Q: The target is a bacterial helix-turn-helix domain-containing protein, and the binder is a nanobody. What are the two sequences, and what kind of evidence is there?

A: Both chains are numbered sequentially from their first residue.
Target: MHEIMNAKGGQDTSRALLSGWISRADLAQELEVTEGTLRRWTLERWGPPCIRAGRKIYYRRSAVIEWLEDQEAADLRRARRGARR
Starting nanobody: DVQLQASGGGSVQAGGSLRLSCVASQNIFNRYIPGWYRQVPGSQRERVALIMGSIILYAGSVEGRFTISRDNAKNSIYLQMNNLKPEDSAVYYCRAIGRTSYWGQGTQVTVSS

Computed backbone of the complex, before any changes:
């Protein structure tokens, strides 16, 4: 029963259970960065939030977009505060 | 230290097209999020477009008319601007967003009615 959620229907069951989540490897491919970049961002406390599920790292897809928008807003505030152009 | 050089600005009549280019001094676009911003005098800089692989964000006012793209081999991003309007007149800046973010020098786009 425990493996039914992960093995039932193969990929279909895994996708249904983890819908809205993406592995670090797949996210790196979608963002056109390396997994090393995503790992480094996490270690630097900068980058999309992630969780560990077993031995794998997963990201919520919606949180990646929210994180990007938050970084953009924060960076614009820093640019305005730091200098006149 | 990362340097970004934007080019391709100029003057065109309304309805015209321009293509902006931004080249980075280093291979950075696998570590930073590139984009285009613009500024009209007296206003804040505003996002025009960002690209993260398949995730592309456009300002609503340019969607359908502007296209951002990148060429990793040339360390470059581009902004194809079609059906230009006088409201698009601004200084355009490229940017690389990261823990430390960088701006390029601006390139002026002027659209005459």
The structures and the verdicts alike come from a structure prediction model's reading of the interface, not from a laboratory measurement.

Q: Begin with p.Arg31Thr, in CDR1 of the nanobody. Arg31 sits close to Arg40 of the target, positive beside positive. What does the replacement do?

A: Predicted affinity is essentially unchanged, so the starting design remains the running best. Thr31 makes only light contact with the target's Val33, Thr37 and Trp41. Removing a like-charge pair might be expected to help, but here it doesn't register, perhaps because the small new side chain adds so little.

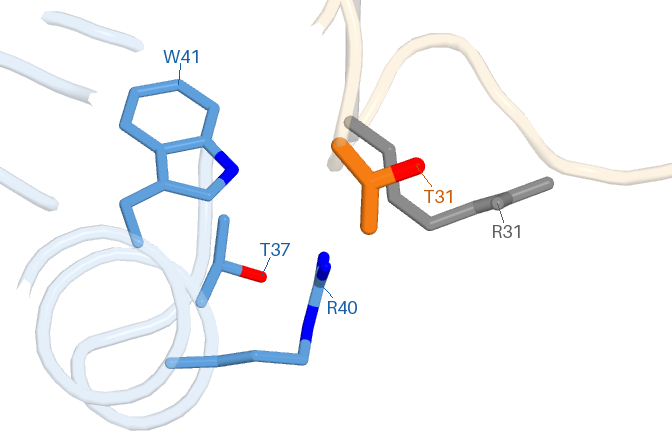
p.Arg31Thr, with the old side chain gray, the new one orange, and the target's Thr37, Arg40 and Trp41 blue. The close-ups each come from a single predicted structure, whose polar contacts are dashed; some don't hold up in repeat predictions, and the text doesn't count them.

Q: Next is p.Ile55Asp in CDR2, again on the starting design. Ile55 lightly touches the target's Leu31. What happens with an acid there?

A: The modelled interaction gets weaker, and the replacement is dropped. The model finds no placement for this variant that it trusts, so there are no new contacts to read. A likely reason is that a charged side chain is a poor neighbour for greasy Leu31.

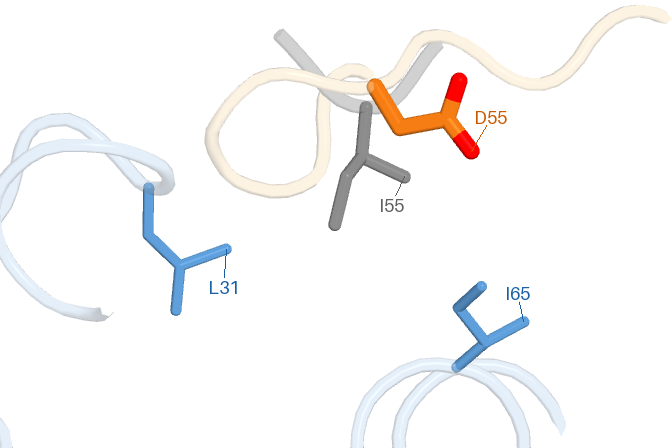
p.Ile55Asp, the variant laid onto the earlier design's pose, with the target's Leu31 and Ile65.

Q: Now three replacements at once on the starting design: p.Asn30Ser, p.Ile55Ala and p.Arg95Leu. Asn30, in CDR1, uses its backbone to hydrogen-bond Thr37 of the target; Ile55 grazes Leu31; Arg95, in CDR3, forms a salt bridge with the target's Asp75. How does the trio fare?

A: Predicted affinity is lower, and the starting design stays in place. Once more the model commits to no clear arrangement. Losing the positive charge opposite Asp75 may well contribute, but the three changes can't be separated here.

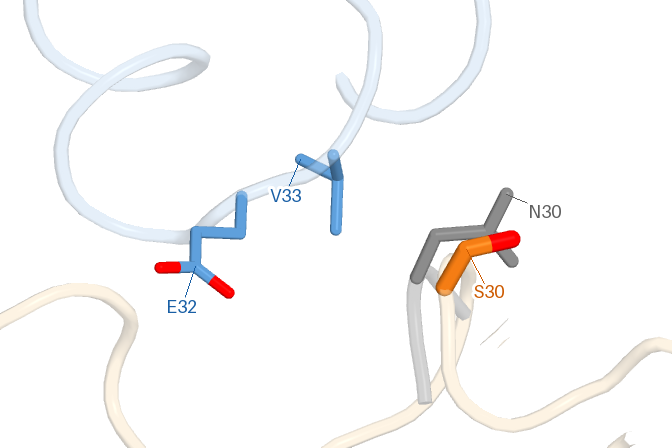
p.Asn30Ser, from the triple variant, with the target's Glu32 and Val33.

Q: Then p.Ser101Gly in CDR3, on the starting design. Ser101 hydrogen-bonds the target's Asp75. What follows when that side chain is removed?

A: The modelled interaction gets stronger, and this variant becomes the running best. Gly101 itself has no lasting contact with the target. Elsewhere, the binder's Asn72 now hydrogen-bonds Glu32, Ile97 rests against Trp46, and Arg31 is no longer crowded against Arg40. These shifts accompany the gain, but the contacts don't show why losing a hydrogen bond should pay.

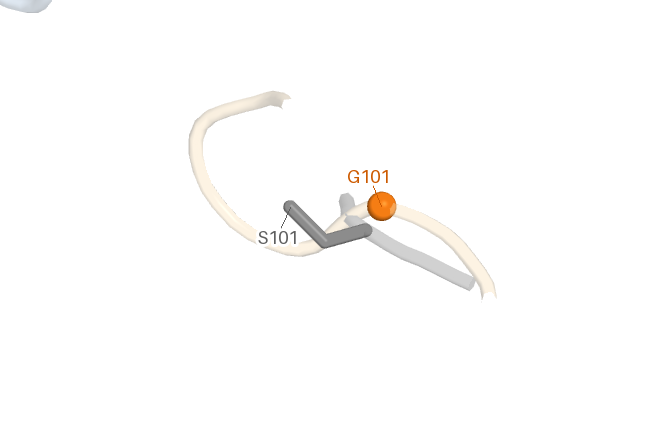
p.Ser101Gly, the old binder laid onto the new pose, with no target residue close enough to be drawn.

Q: With Gly101 carried forward, consider p.Arg99Gly, also in CDR3. Arg99 lies against the target's Glu44 and Trp46 and hydrogen-bonds the backbone of Glu44. What does glycine do?

A: Predicted affinity is lower, so Arg99 is kept. Gly99 offers only a backbone hydrogen bond to the target's Arg78. Tyr37 and Arg95 of the binder pick up contact with Glu72 and Asp75, yet Ile33 loses Trp67. The simplest inference is that glycine, having no side chain, leaves the surface around Glu44 and Trp46 poorly covered.

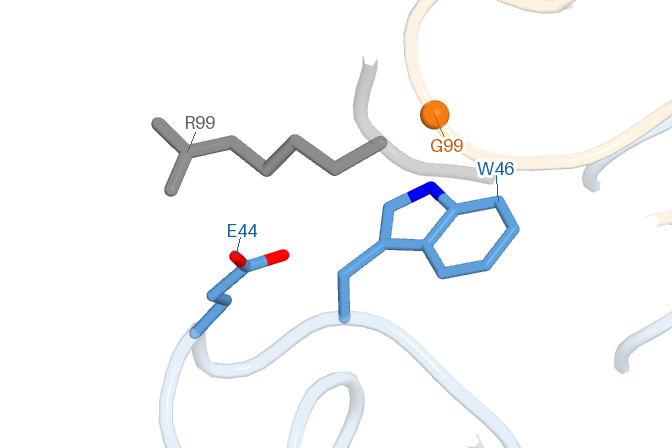
p.Arg99Gly, with the target's Glu44 and Trp46.

Q: What about p.Ile33Tyr in CDR1, on the running best? Ile33 nestles against two target tryptophans, Trp41 and Trp67.

A: The modelled interaction gets much weaker, and isoleucine stays. The model can't place the variant with any assurance, so nothing replaces the lost contacts. Tyrosine is larger than isoleucine and carries a polar hydroxyl, which may suit this greasy spot badly.

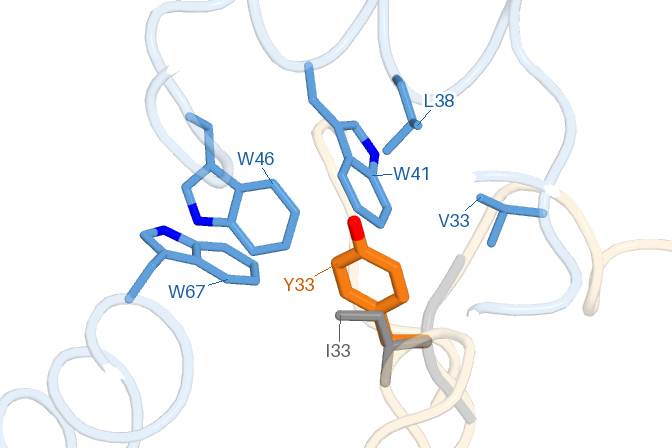
p.Ile33Tyr, the variant laid onto the earlier design's pose, with the target's Val33, Leu38, Trp41, Trp46 and Trp67.

Q: Another triple on the running best: p.Met52Leu and p.Leu57Lys in CDR2, with p.Arg99Gly again in CDR3. Met52 covers the target's Leu31 and Leu68, Leu57 also meets Leu68, and Arg99 holds Glu44 and Trp46. Where does this land?

A: Predicted affinity holds level, and the running best is not replaced. Leu52 keeps Leu31 but not Leu68, Lys57 forms a salt bridge with the target's Glu72, and Gly99 has only a glancing touch on Trp46. Since p.Arg99Gly alone is unfavorable, something in the other two replacements may compensate. The new charge pair is a candidate, though no variant isolates it.

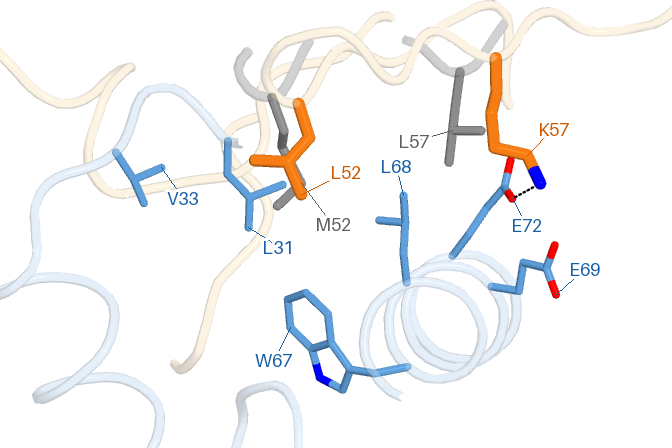
p.Met52Leu and p.Leu57Lys, with the target's Leu31, Val33, Trp67, Leu68, Glu69 and Glu72.

Q: Take p.Tyr32Met in CDR1 on the running best. Tyr32 only skims the target's Arg40 and Trp41. Does it matter?

A: The variant is predicted to bind less well, so Tyr32 remains. Met32 has no steady contact of its own, and the neighbours shift: the backbone hydrogen bonds from Asn30 to Thr37 and from Arg31 to Arg40 disappear, as does Ile33's contact with Trp41. Leu50 gains Glu72 in exchange. The aromatic ring may help to hold CDR1 in place, which would explain why a residue with so little direct contact counts.

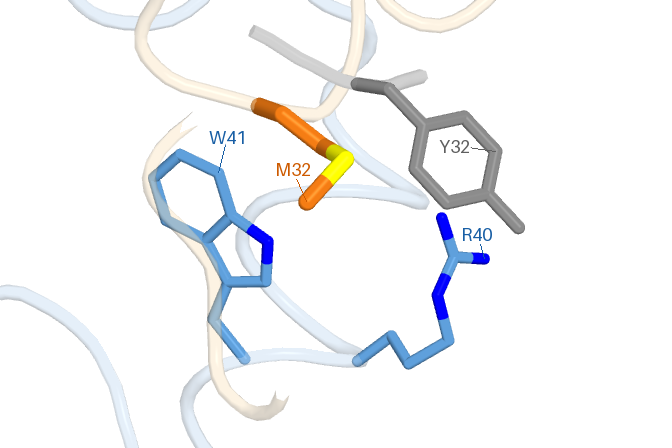
p.Tyr32Met, with the target's Arg40 and Trp41.

Q: And p.Phe29Leu, at the edge of CDR1? Phe29 comes only faintly near the target's Glu32.

A: No real change in predicted affinity, and the running best stands as it was. Leu29 is just as faintly placed near Glu32, while Ile33 gains contact with Leu68. One greasy side chain has replaced another where there is little interface to disturb.

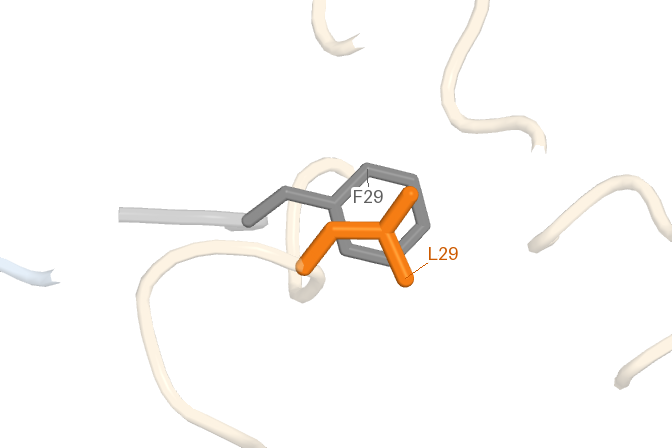
p.Phe29Leu, with no target residue close enough to be drawn.

Q: Back to CDR2 for p.Met52Phe on the running best, where Met52 lies over the target's Leu31 and Leu68. What does an aromatic ring do there?

A: Predicted affinity is higher, and Phe52 is carried forward alongside Gly101. Phe52 keeps both leucines and adds the target's Trp41. A broad, greasy ring probably covers this hydrophobic patch more fully than methionine's slim chain.

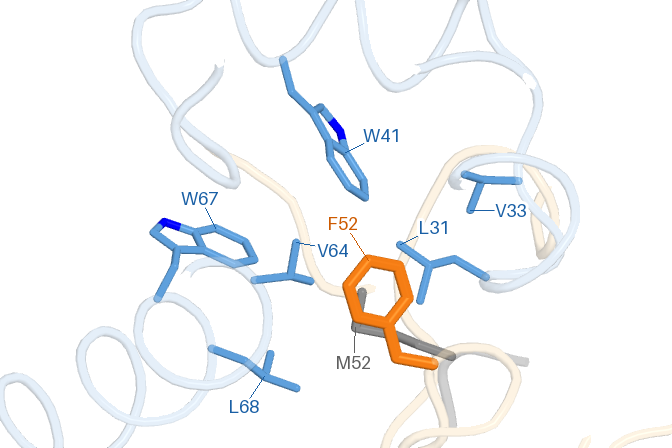
p.Met52Phe, with the target's Leu31, Val33, Trp41, Val64, Trp67 and Leu68.

Q: Now p.Phe52Leu, p.Gly98Arg and p.Gly101Ser together. Phe52 spans Leu31, Trp41 and Leu68 of the target; Gly98, in CDR3, just brushes Trp46; Gly101 has no steady partner. What is the result?

A: The modelled interaction is far weaker, and all three are discarded. Leu52 reaches only Leu31. Arg98 gains a salt bridge with Glu44 and contact with Trp46, but also sits near the like-charged Arg40; Ser101 finds no steady partner. The whole pose shifts, and backbone hydrogen bonds from Asn30 and Arg31 are lost. Reduced hydrophobic cover at position 52 may be part of the cost, though the trio doesn't prove it.

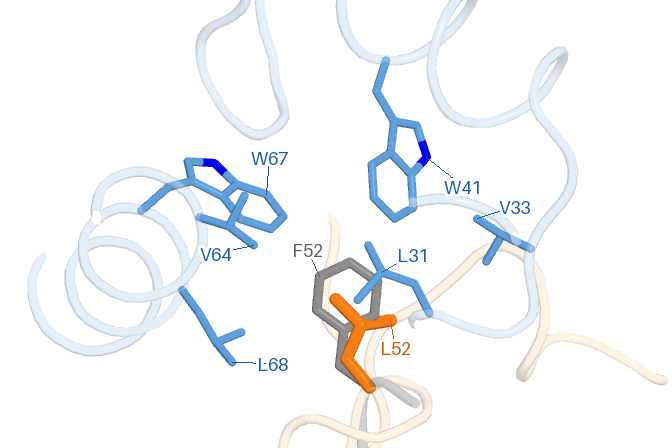
p.Phe52Leu, from the triple variant, with the target's Leu31, Val33, Trp41, Val64, Trp67 and Leu68.

Q: The running best next receives p.Ile55Glu, p.Leu57Glu and p.Arg99Lys. Ile55 now rests on the target's Leu31 and Ile65, Leu57 on Leu68, and Arg99 on Glu44 and Trp46. How does it do?

A: Much lower predicted affinity, so none is kept. The model gives no dependable placement for the variant. Two acids in place of greasy side chains facing Leu31, Ile65 and Leu68 are the likeliest burden, in keeping with p.Ile55Asp, but the share due to each replacement is unknown.

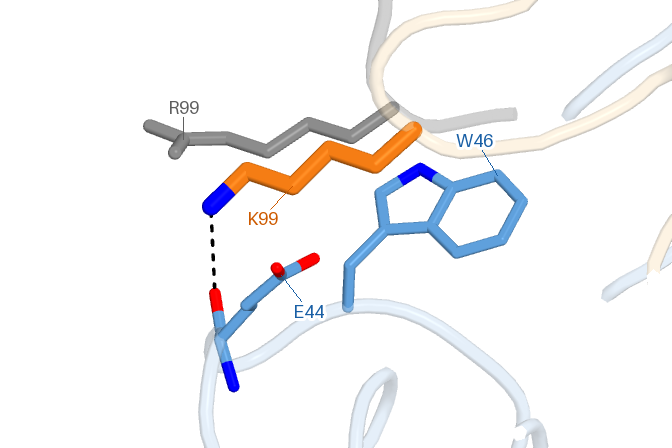
p.Arg99Lys, from the triple variant, with the target's Glu44 and Trp46.

Q: Three CDR3 replacements follow: p.Ile97Leu, p.Arg99Met and p.Gly101Ser. Ile97 touches the target's Trp46, Arg99 lies on Glu44 and Trp46, and Gly101 has no steady contact. What now?

A: The modelled interaction gets stronger, and the trio joins Phe52 in the new running best. The pose shifts: Leu97 turns up against Gln71 and Asp75, Met99 covers Trp41 as well as Glu44 and Trp46, and Ser101 hydrogen-bonds Asp75. Asn30's side chain also bonds to Thr37 and to the backbone of Thr34. Uncharged, flexible methionine plausibly suits the two tryptophans, but the credit belongs to the set.

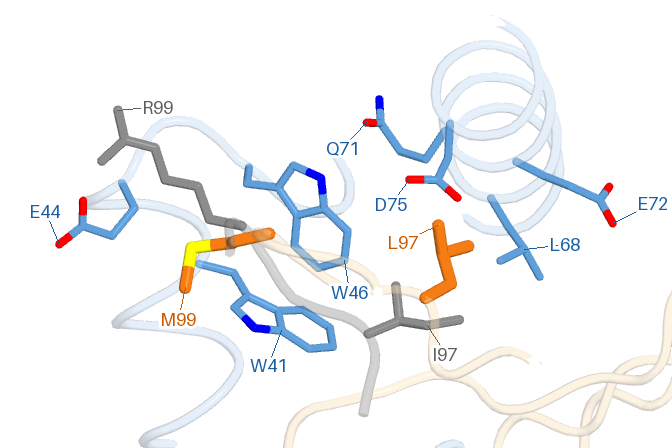
p.Arg99Met and p.Ile97Leu, with the target's Trp41, Glu44, Trp46, Leu68, Gln71, Glu72 and Asp75.

Q: On that design, p.Arg95Ile tests the CDR3 arginine by itself. Arg95 pairs with the target's Asp75 in a salt bridge. Is the charge needed?

A: Predicted affinity is lower, and Arg95 stays. Ile95 has no steady contact. Asn30's side-chain hydrogen bonds go, along with Tyr37's bond to Glu72, while some backbone bonds in CDR1 return. Isoleucine can't form a salt bridge with Asp75, which is the probable reason.

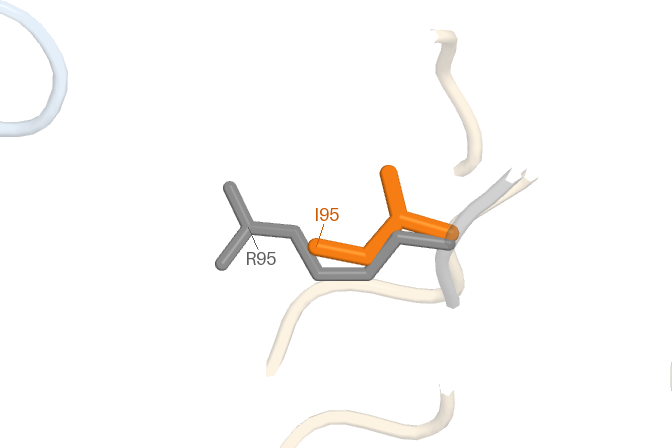
p.Arg95Ile, the old binder laid onto the new pose, with no target residue close enough to be drawn.

Q: What of p.Leu50Val in CDR2 with p.Arg95Asp and p.Gly98Tyr in CDR3? Leu50 touches the target's Leu68, Arg95 pairs with Asp75, and Gly98 brushes Trp46.

A: The modelled interaction is much weaker, and the running best is untouched. Val50 still meets Leu68, and Tyr98 gains Trp41, Trp46 and a hydrogen bond to Glu44. Asp95, however, faces Asp75, negative against negative. That repulsion is the likeliest fault, though the replacements came together.

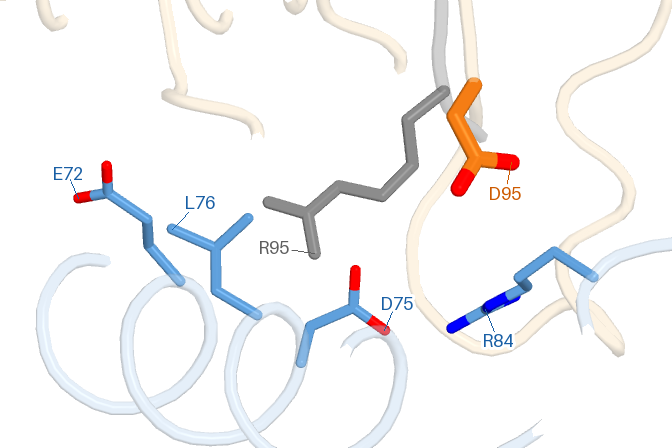
p.Arg95Asp, from the triple variant, with the target's Glu72, Asp75, Leu76 and Arg84.

Q: One more set on the running best: p.Ile33Leu, p.Gly53Ser and p.Arg95Leu. Ile33 lies on the target's Trp67 and Leu68, Gly53 in CDR2 shares a backbone-to-backbone hydrogen bond with Leu31, and Arg95 holds Asp75. What is the outcome?

A: Predicted affinity falls a long way, and all three are rejected. The model settles on no reliable pose. Losing the charge at position 95 fits the pattern, but the parts played by Leu33 and Ser53 can't be told apart from it.

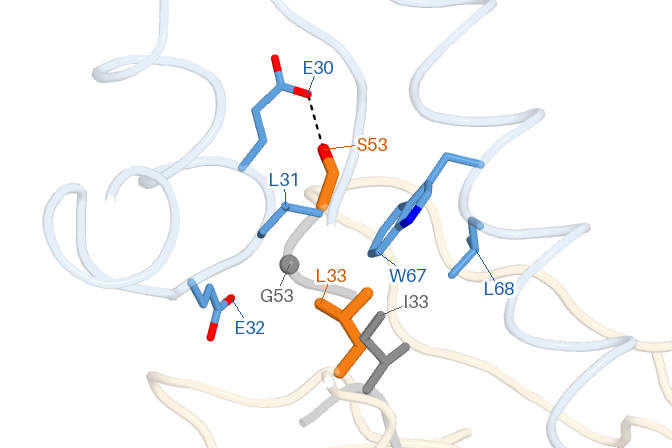
p.Ile33Leu and p.Gly53Ser, from the triple variant, with the target's Glu30, Leu31, Glu32, Trp67 and Leu68.

Q: Which design stands at the end?

A: The one with p.Met52Phe, p.Ile97Leu and p.Arg99Met relative to the start; position 101 has returned to its original serine. It is predicted to bind far better than the starting design, with a confidently modelled interface, though whether it binds in reality is unknown.
Final nanobody: DVQLQASGGGSVQAGGSLRLSCVASQNIFNRYIPGWYRQVPGSQRERVALIFGSIILYAGSVEGRFTISRDNAKNSIYLQMNNLKPEDSAVYYCRALGMTSYWGQGTQVTVSS

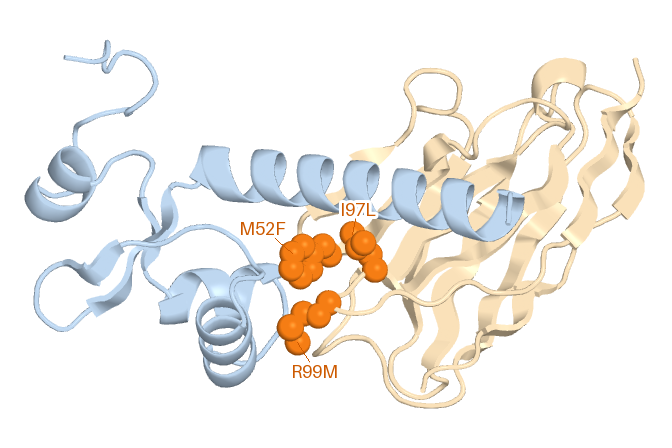
The whole final complex, target pale blue and binder pale orange, with the side chains that differ from the start as orange spheres.

Q: So what does this target want from a binder?

A: The predictions favor greasy side chains over its hydrophobic patch and positive charge against its acidic helix. At position 52, phenylalanine is favored over methionine for covering Leu31, Trp41 and Leu68. Position 33 favors isoleucine beside Trp67 and Leu68; tyrosine there is strongly disfavored, and leucine is unresolved. Position 55 favors isoleucine near Leu31, and acids are best avoided.

Arg95 should keep its positive charge for Asp75: isoleucine alone is worse, and every set that removes the arginine loses too. Arg47 and Arg70, never varied, form similar salt bridges with Glu72 and Glu32. At position 99, glycine is too small, while methionine over Trp41 and Trp46 belongs to a favorable set. Tyr32 is worth keeping despite its slight contact, whereas positions 29 and 31 tolerate the changes tried.

Position 101 depends on its surroundings, since glycine and serine each appear in an improvement. New contacts alone are no guarantee either: arginine and tyrosine at position 98 both gain them within sets that fare far worse.